Q: A methionine, two residues along from a tryptophan, marks this site on a DUF551 domain-containing protein from Enterobacteriaceae.

The target: NPGRFTQPVPVTPDGWISCSERMPDDTKMLLAFSQGQIVAAYWNWVMSPIDYKKYRAFTYLSGNILDDVTHWMPLPEPPQEVNRG

The starting 92-residue minibinder: GIPVTITVDKDGNPVLRFRDKNGKEVLVNLKDLKNVDISVEQLDDGTVVLRVTVDKDVDDDAVMDVIVEAFKKAREALGQPLPEIQVFIFRQ

The predicted pose of the binder on its target:
């Protein structure tokens, strides 16, 4: 944008949510931004292998832990079929 | 680590049996969870992966509490650490 002489802070595009501001509120599939990549992911319950306590984590769709997520974005609602009366 | 045997009961529910070096056994059966599908596999390194798929309206926080408590009680009853167990919940 040639009309801008200062870089906005934060530099989060519309739709993305910073993990420092807000984490997801429920188990769901979402897009995660990790180490420069957009990853299809879950915000999931997982169990610690050390003390057998539950915690929230981002996971790949496979269930494996996805580390270093800095931002996430909800998936859009699926298109809704509209019946014309 | 501790050997684990994964079997299926007559109703199709996975049963995990943990046996320590002294022959003590502890069973984990999650048949009491409602409206979930559970699959269990053991990886080459001995890690047990429990994948739980819940329906849209299921309280997965409560499901996870039941699972964690079952393994925590199994660990306490056995008196030593279980193999690494990864538990992941997926919502449909």
């Amino acid at each position: 944008n040639p009309g801008r002489f200062t870089q906005p802070v934060p530099v989060t595009p519309d739709g993305w949510i910073s993990c420092s501001e807000r984490m997801p509120d429920d188990t769901k599939m979402l897009l995660a931004f990790s180490q420069g990549q957009i990853v299809a992911a879950y915000w999931n319950w997982v169990m610690s292998p050390i003390d057998y306590k539950k915690y929230r984590a981002f996971t790949y769709l496979s269930g494996n832990i996805l580390d270093d997520v800095t931002h996430w974005m909800p998936l859009p609602e699926p298109p809704q079929e509209v019946n014309r009366g | 680590g501790i050997p684990v045997t994964i079997t299926v009961d007559k109703d199709g529910n996975p049963v995990l049996r943990f046996r320590d070096k002294n022959g003590k056994e502890v069973l984990v059966n999650l048949k009491d969870l409602k409206n979930v599908d559970i699959s269990v596999e053991q990886l080459d390194d001995g890690t047990v992966v429990l994948r739980v798929t819940v329906d849209k309206d299921v309280d997965d926080d409560a499901v996870m509490d039941v699972i964690v408590e079952a393994f925590k009680k199994a660990r306490e009853a056995l008196g030593q650490p279980l193999p690494e167990i990864q538990v992941f919940i997926f919502r449909q």

How do they meet?

A: The binder lays helix 1 and strand 6 against the target strand bearing W45 and M47. Every structure and outcome here is predicted rather than measured. Each design adds swaps to the best binder so far, the parent.

Q: Binder V68, in helix 1, rests on target M47; in a loop, E84 grazes target P49 and P81 has no steady contact. Would V68D, P81L and E84V be a step backward?

A: Yes, predicted binding worsens. V84 meets target P49, but D68 only brushes target M47, plausibly because a carboxylate suits that greasy side chain poorly.

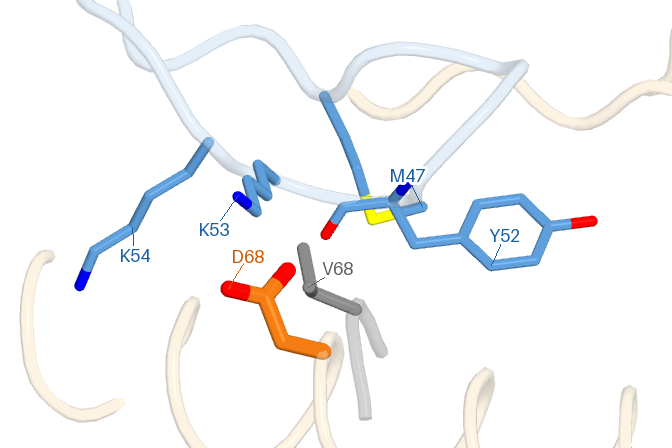
V68D near target M47, Y52 and K54, with the old side chain gray, the new orange and target residues blue. Each close-up shows one of several predicted models, with close polar atoms joined by dashes; a bond that most other predictions lack is treated as absent in the text.

Q: Binder D61 touches target W45 and pairs with K54; on strand 6, I85 meets target M47, and F88 target V46 and G63. With D61W, I85L and F88I, would binding strengthen?

A: No, it is predicted to weaken. The pose shifts and L85 gains a backbone hydrogen bond to target M47, but losing salt bridges to target K54 and R56 may cost more.

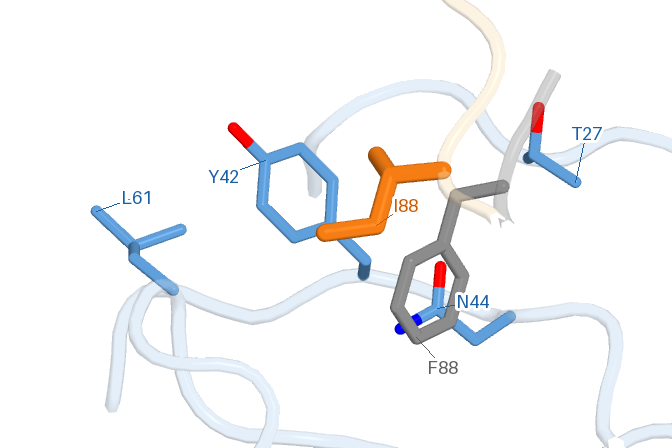
F88I near target Y42, N44 and L61, with the old binder overlaid on the new pose.

Q: Binder Q86, on strand 6, skims target N64. Is Q86A a help, a hindrance or neither?

A: A predicted help, and this becomes the parent. A86 sits against target G63, the pose shifts, and binder I85 bonds backbone to backbone with target M47. A smaller side chain probably lets the strands settle closer.

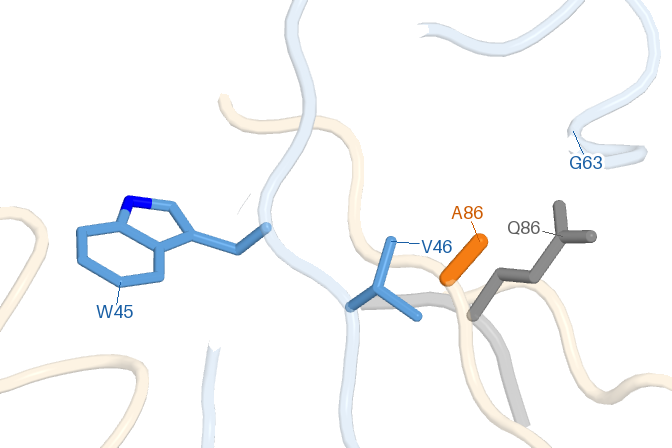
Q86A near target W45, V46 and G63, with the old binder overlaid on the new pose.

Q: Binder R75, in helix 1, leans on target Y52, I85 on target M47, and I89 has a backbone bond to target T27. Are R75W, I85F and I89V bad news?

A: Yes, very bad news for predicted binding. W75 hydrogen-bonds to target Y52, but both strand positions lose their backbone bonds. F85 may be too bulky, though no swap is isolated.

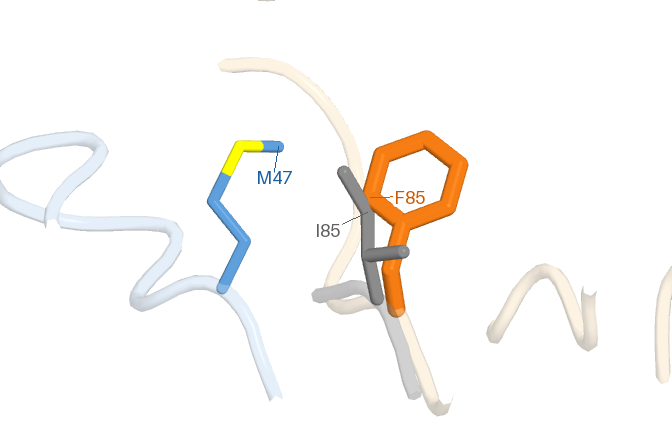
I85F beside target M47.

Q: Binder V49, on strand 5, grazes target S62 and G63, I85 holds target M47, and F88 now spans target Y42, N44 and L61 through G63. Would V49I, I85V and F88Q disrupt binding?

A: Yes, modelled binding suffers. I49 reaches target G63 and V85 keeps its contacts, but Q88 retains only target Y42 and N44. It probably cannot replace the ring's broad surface.

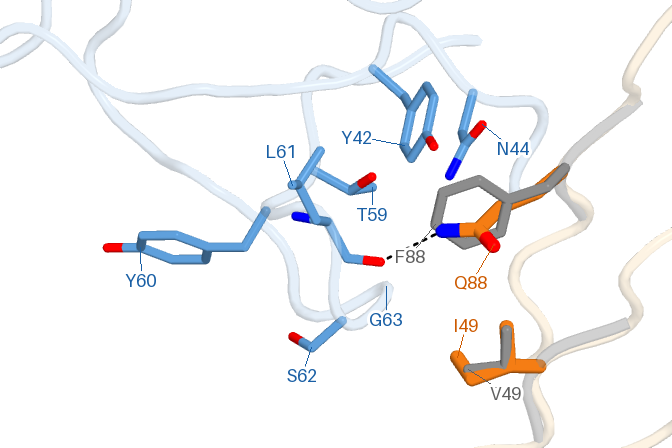
F88Q and V49I near target Y42, N44 and T59 through G63.

Q: Binder R51, on strand 5, hydrogen-bonds to the backbone of target L61, which F88 also touches. Do R51G and F88K reduce the hold?

A: Yes, the predicted hold drops sharply. G51 loses contact, and K88 bonds to target L61 without covering that loop. Glycine may also loosen the binder's strand.

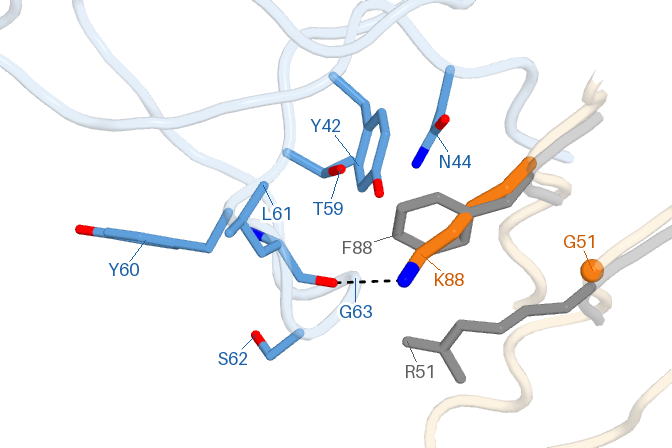
F88K and R51G near target Y42, N44 and L61.

Q: Binder R75 lies against target Y52, and loop residue L82 skims target P49 and Y52. Would R75I and L82V be a step backward?

A: Yes, computed binding worsens. Both new residues touch target Y52 while binder F71 leaves it, so the contacts offer no clear explanation.

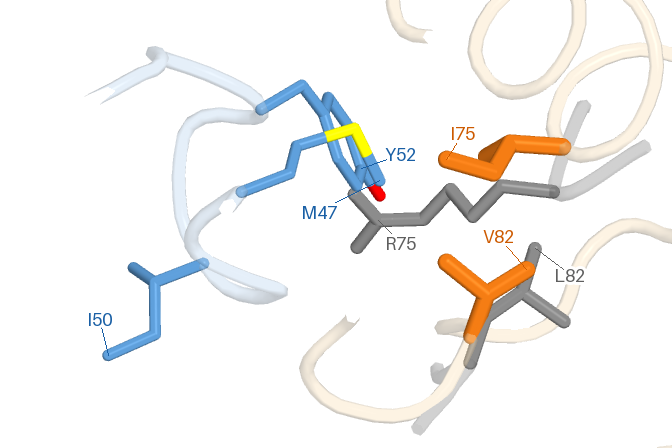
L82V and R75I near target M47, I50 and Y52.

Q: Binder L43, on strand 4, rests on target N64. With L43M, would binding get stronger?

A: No, it is expected to weaken. M43 makes no steady contact, and binder D45 loses its hydrogen bond to target N64, suggesting leucine steadies this edge.

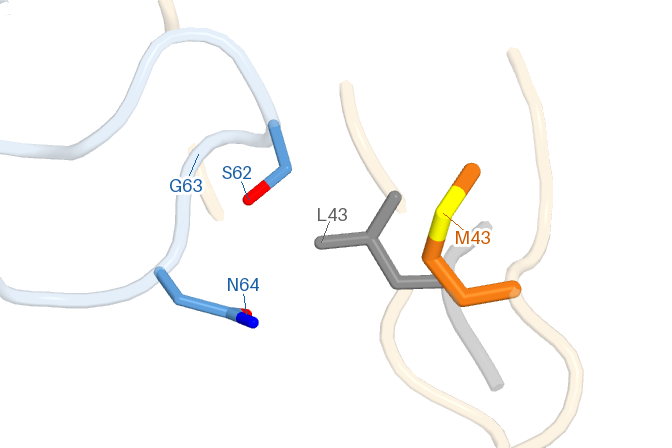
L43M near target S62, G63 and N64.

Q: Binder I89 has that backbone bond to target T27. What is the verdict on I89F: help, hindrance or neither?

A: A predicted hindrance in this parent. F89 lies against target T27 and W45, with a backbone bond to N44, but binder R51 releases target L61 and binder F71 leaves target Y52. Fitting the ring may cost contacts elsewhere.

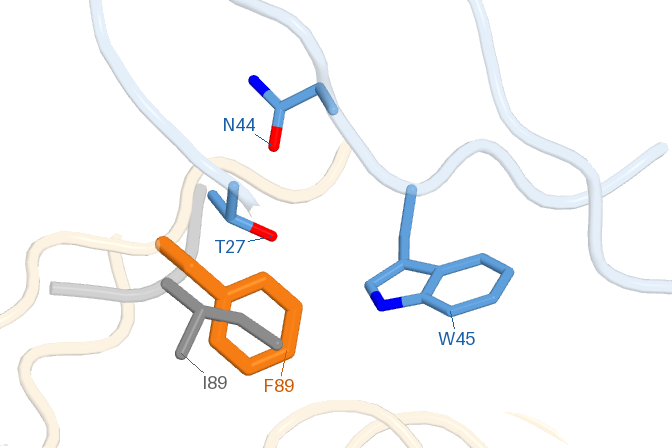
I89F near target T27, N44 and W45.

Q: Binder D60, in helix 1, touches target W45, and F90, on strand 6, target Y42. Are D60F and F90Y bad news?

A: Yes, predicted binding is far worse. No reliable pose emerges, so contacts cannot show which swap is responsible.

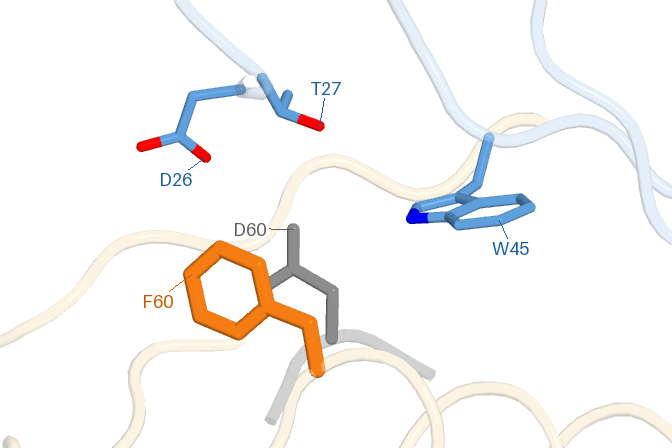
D60F near target D26, T27 and W45.

Q: Binder R75 meets target Y52, L82 grazes target P49 and Y52, and I85 holds target M47. Would R75Y, L82Y and I85L disrupt binding?

A: No, they enhance predicted binding, and all three enter the parent. Y82 covers target P49 and Y52, L85 keeps its backbone bond, and Y75 has no steady contact. Ring packing at 82 is a plausible reason, but it is not isolated.

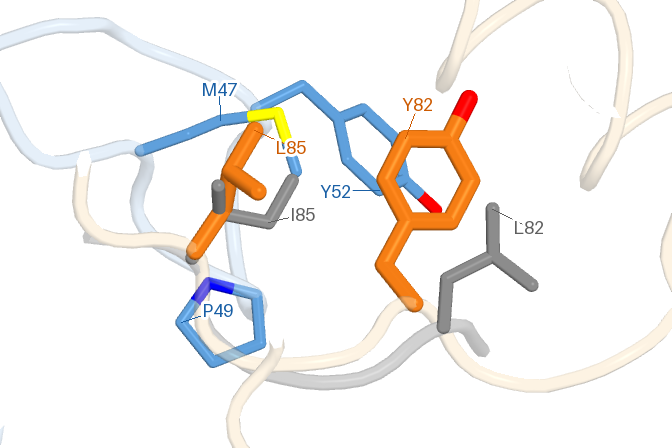
I85L and L82Y near target M47, P49 and Y52.

Q: Binder loop residue D45 hydrogen-bonds to target N64, and D65, in helix 1, forms a salt bridge with target K54. Do D45Q and D65N reduce the hold?

A: Yes, the modelled hold is reduced. Both amides hydrogen-bond to the same partners, but the salt bridge is gone, so charge probably matters.

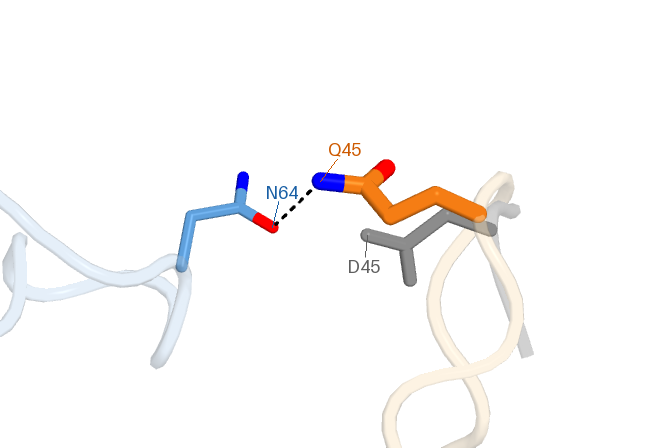
D45Q beside target N64.

Q: Binder D60 now brushes target T27 and W45, helix residue F71 skims target M47, and F88 spans target Y42, N44 and the L61 loop. Would D60E, F71L and F88A be a step backward?

A: Yes, a large one in the prediction. E60 pairs with target R56 and L71 meets target M47, but A88 only grazes target N44, and binder L85 loses its backbone bond. Removing the ring at 88 may unseat the strand.

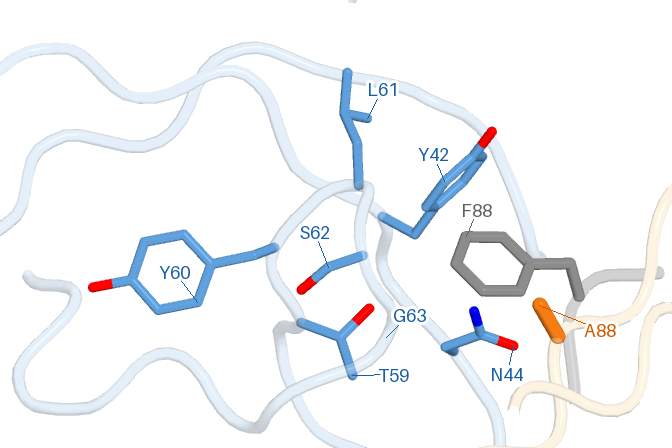
F88A near target Y42, N44 and T59 through G63.

Q: Binder E84 rests on target P49, F88 covers its broad patch, and I89 bonds to target T27. With E84D, F88L and I89L, would binding strengthen?

A: No, predicted binding weakens greatly. D84 hardly reaches target P49, L88 keeps only target N44, and L89 touches target T27 without the bond. Being hydrophobic seems insufficient at 88.

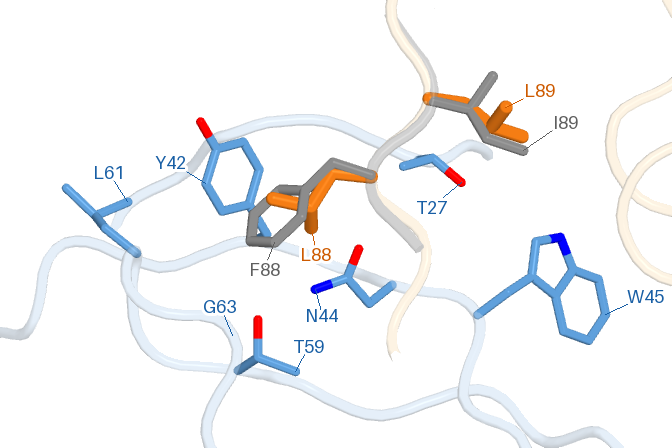
F88L and I89L near target T27, Y42, N44 and W45.

Q: Binder M64, in helix 1, nestles among target W45, V46, M47 and K54, while E84 touches target P49. Are M64Q and E84L a help, a hindrance or neither?

A: A severe predicted hindrance, leaving no trustworthy pose. A polar amide may be unwelcome in that largely greasy niche, though two things change.

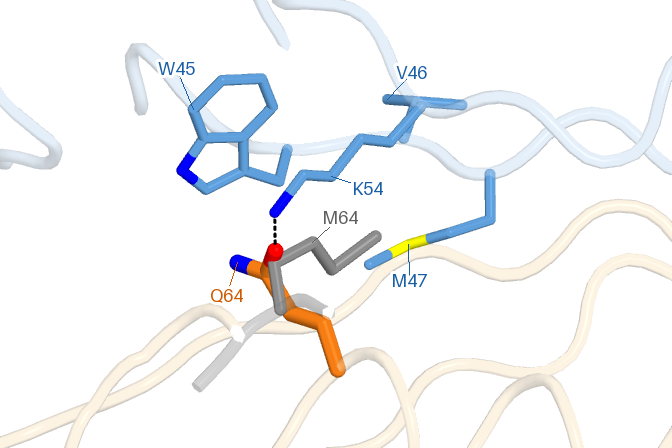
M64Q near target W45, V46, M47 and K54.

Q: Is M64L alone, in that same niche, bad news?

A: Yes, computed binding is far worse, again without a dependable pose. Leucine is hydrophobic too, so methionine's long, flexible, unbranched shape probably matters.

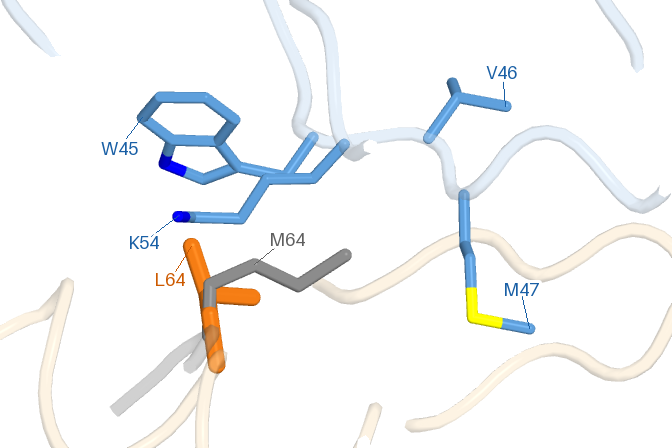
M64L near target W45, V46, M47 and K54.

Q: Binder L85 holds target M47, and I89 bonds to target T27. Would L85V and I89F disrupt binding?

A: No, they enhance modelled binding, and this becomes the parent. Both backbone bonds survive, F89 lies against target T27 and W45, and binder E84 gains target V46 and Y55. Since I89F alone hurts an earlier parent, the ring's value seems to depend on its surroundings, perhaps including the smaller V85.

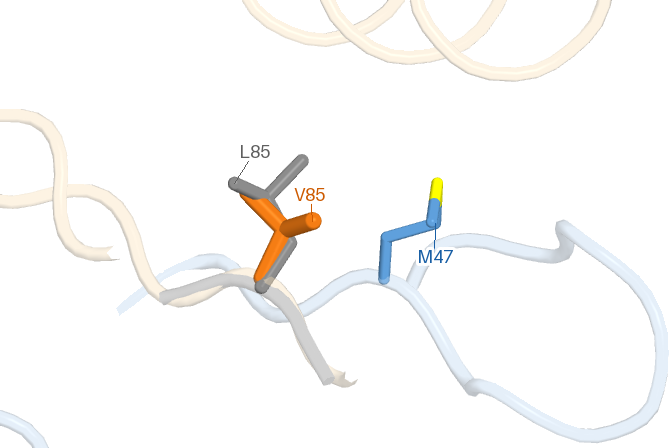
L85V beside target M47.

Q: Binder E84 touches target V46, P49 and I65 and hydrogen-bonds to target Y55; V85 holds target M47, and helix residue E76 has no steady contact. Do E76W, E84M and V85M reduce the hold?

A: Yes, the predicted hold loosens. W76 adds no contact and M85 keeps target M47, but M84 loses target Y55 and I65, and binder F89 its bond to target T27. The missing hydrogen bonds may explain it.

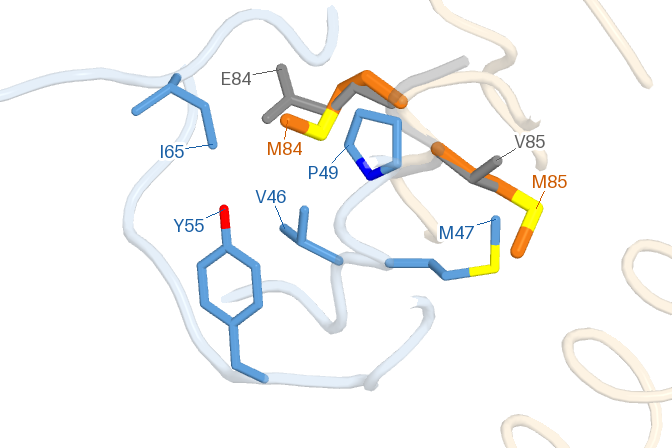
E84M and V85M near target V46, M47, P49, Y55 and I65.

Q: Which design is best overall?

A: The one carrying R75Y, L82Y, I85V, Q86A and I89F, with a confidently modelled interface and far better predicted binding than the start.

Its sequence: GIPVTITVDKDGNPVLRFRDKNGKEVLVNLKDLKNVDISVEQLDDGTVVLRVTVDKDVDDDAVMDVIVEAFKKAYEALGQPYPEVAVFFFRQ

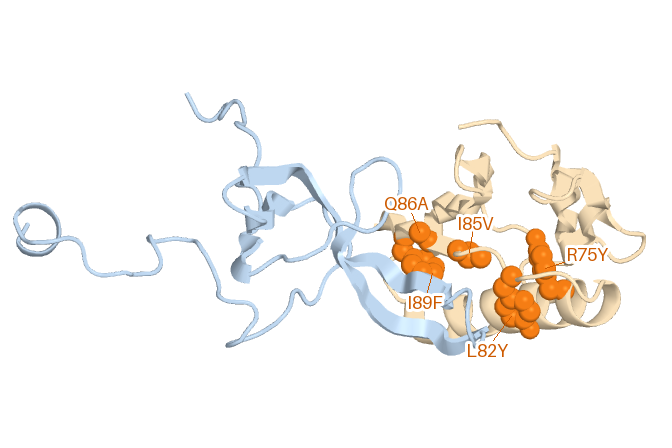
The final complex, target pale blue and binder pale orange, with side chains that differ from the start as orange spheres.

Q: What does this target want from a binder?

A: The predictions favor a strand paired with the backbone of target W45 and M47. Along it, they favor a modest aliphatic residue at binder 85, a small one at 86, and phenylalanine at 88 spanning target Y42, N44 and the L61 loop; phenylalanine at 89 depends on context. In the helix, they favor methionine at 64, nonpolar V68 against target M47, and aspartates at 61 and 65 facing target K54. Binder Y82 and E84 cover target P49, while binder D45 and R51 bond to target N64 and L61.

They disfavor replacing binder M64 or F88, and designs that put charge against target M47 or give up the strand's backbone bonds.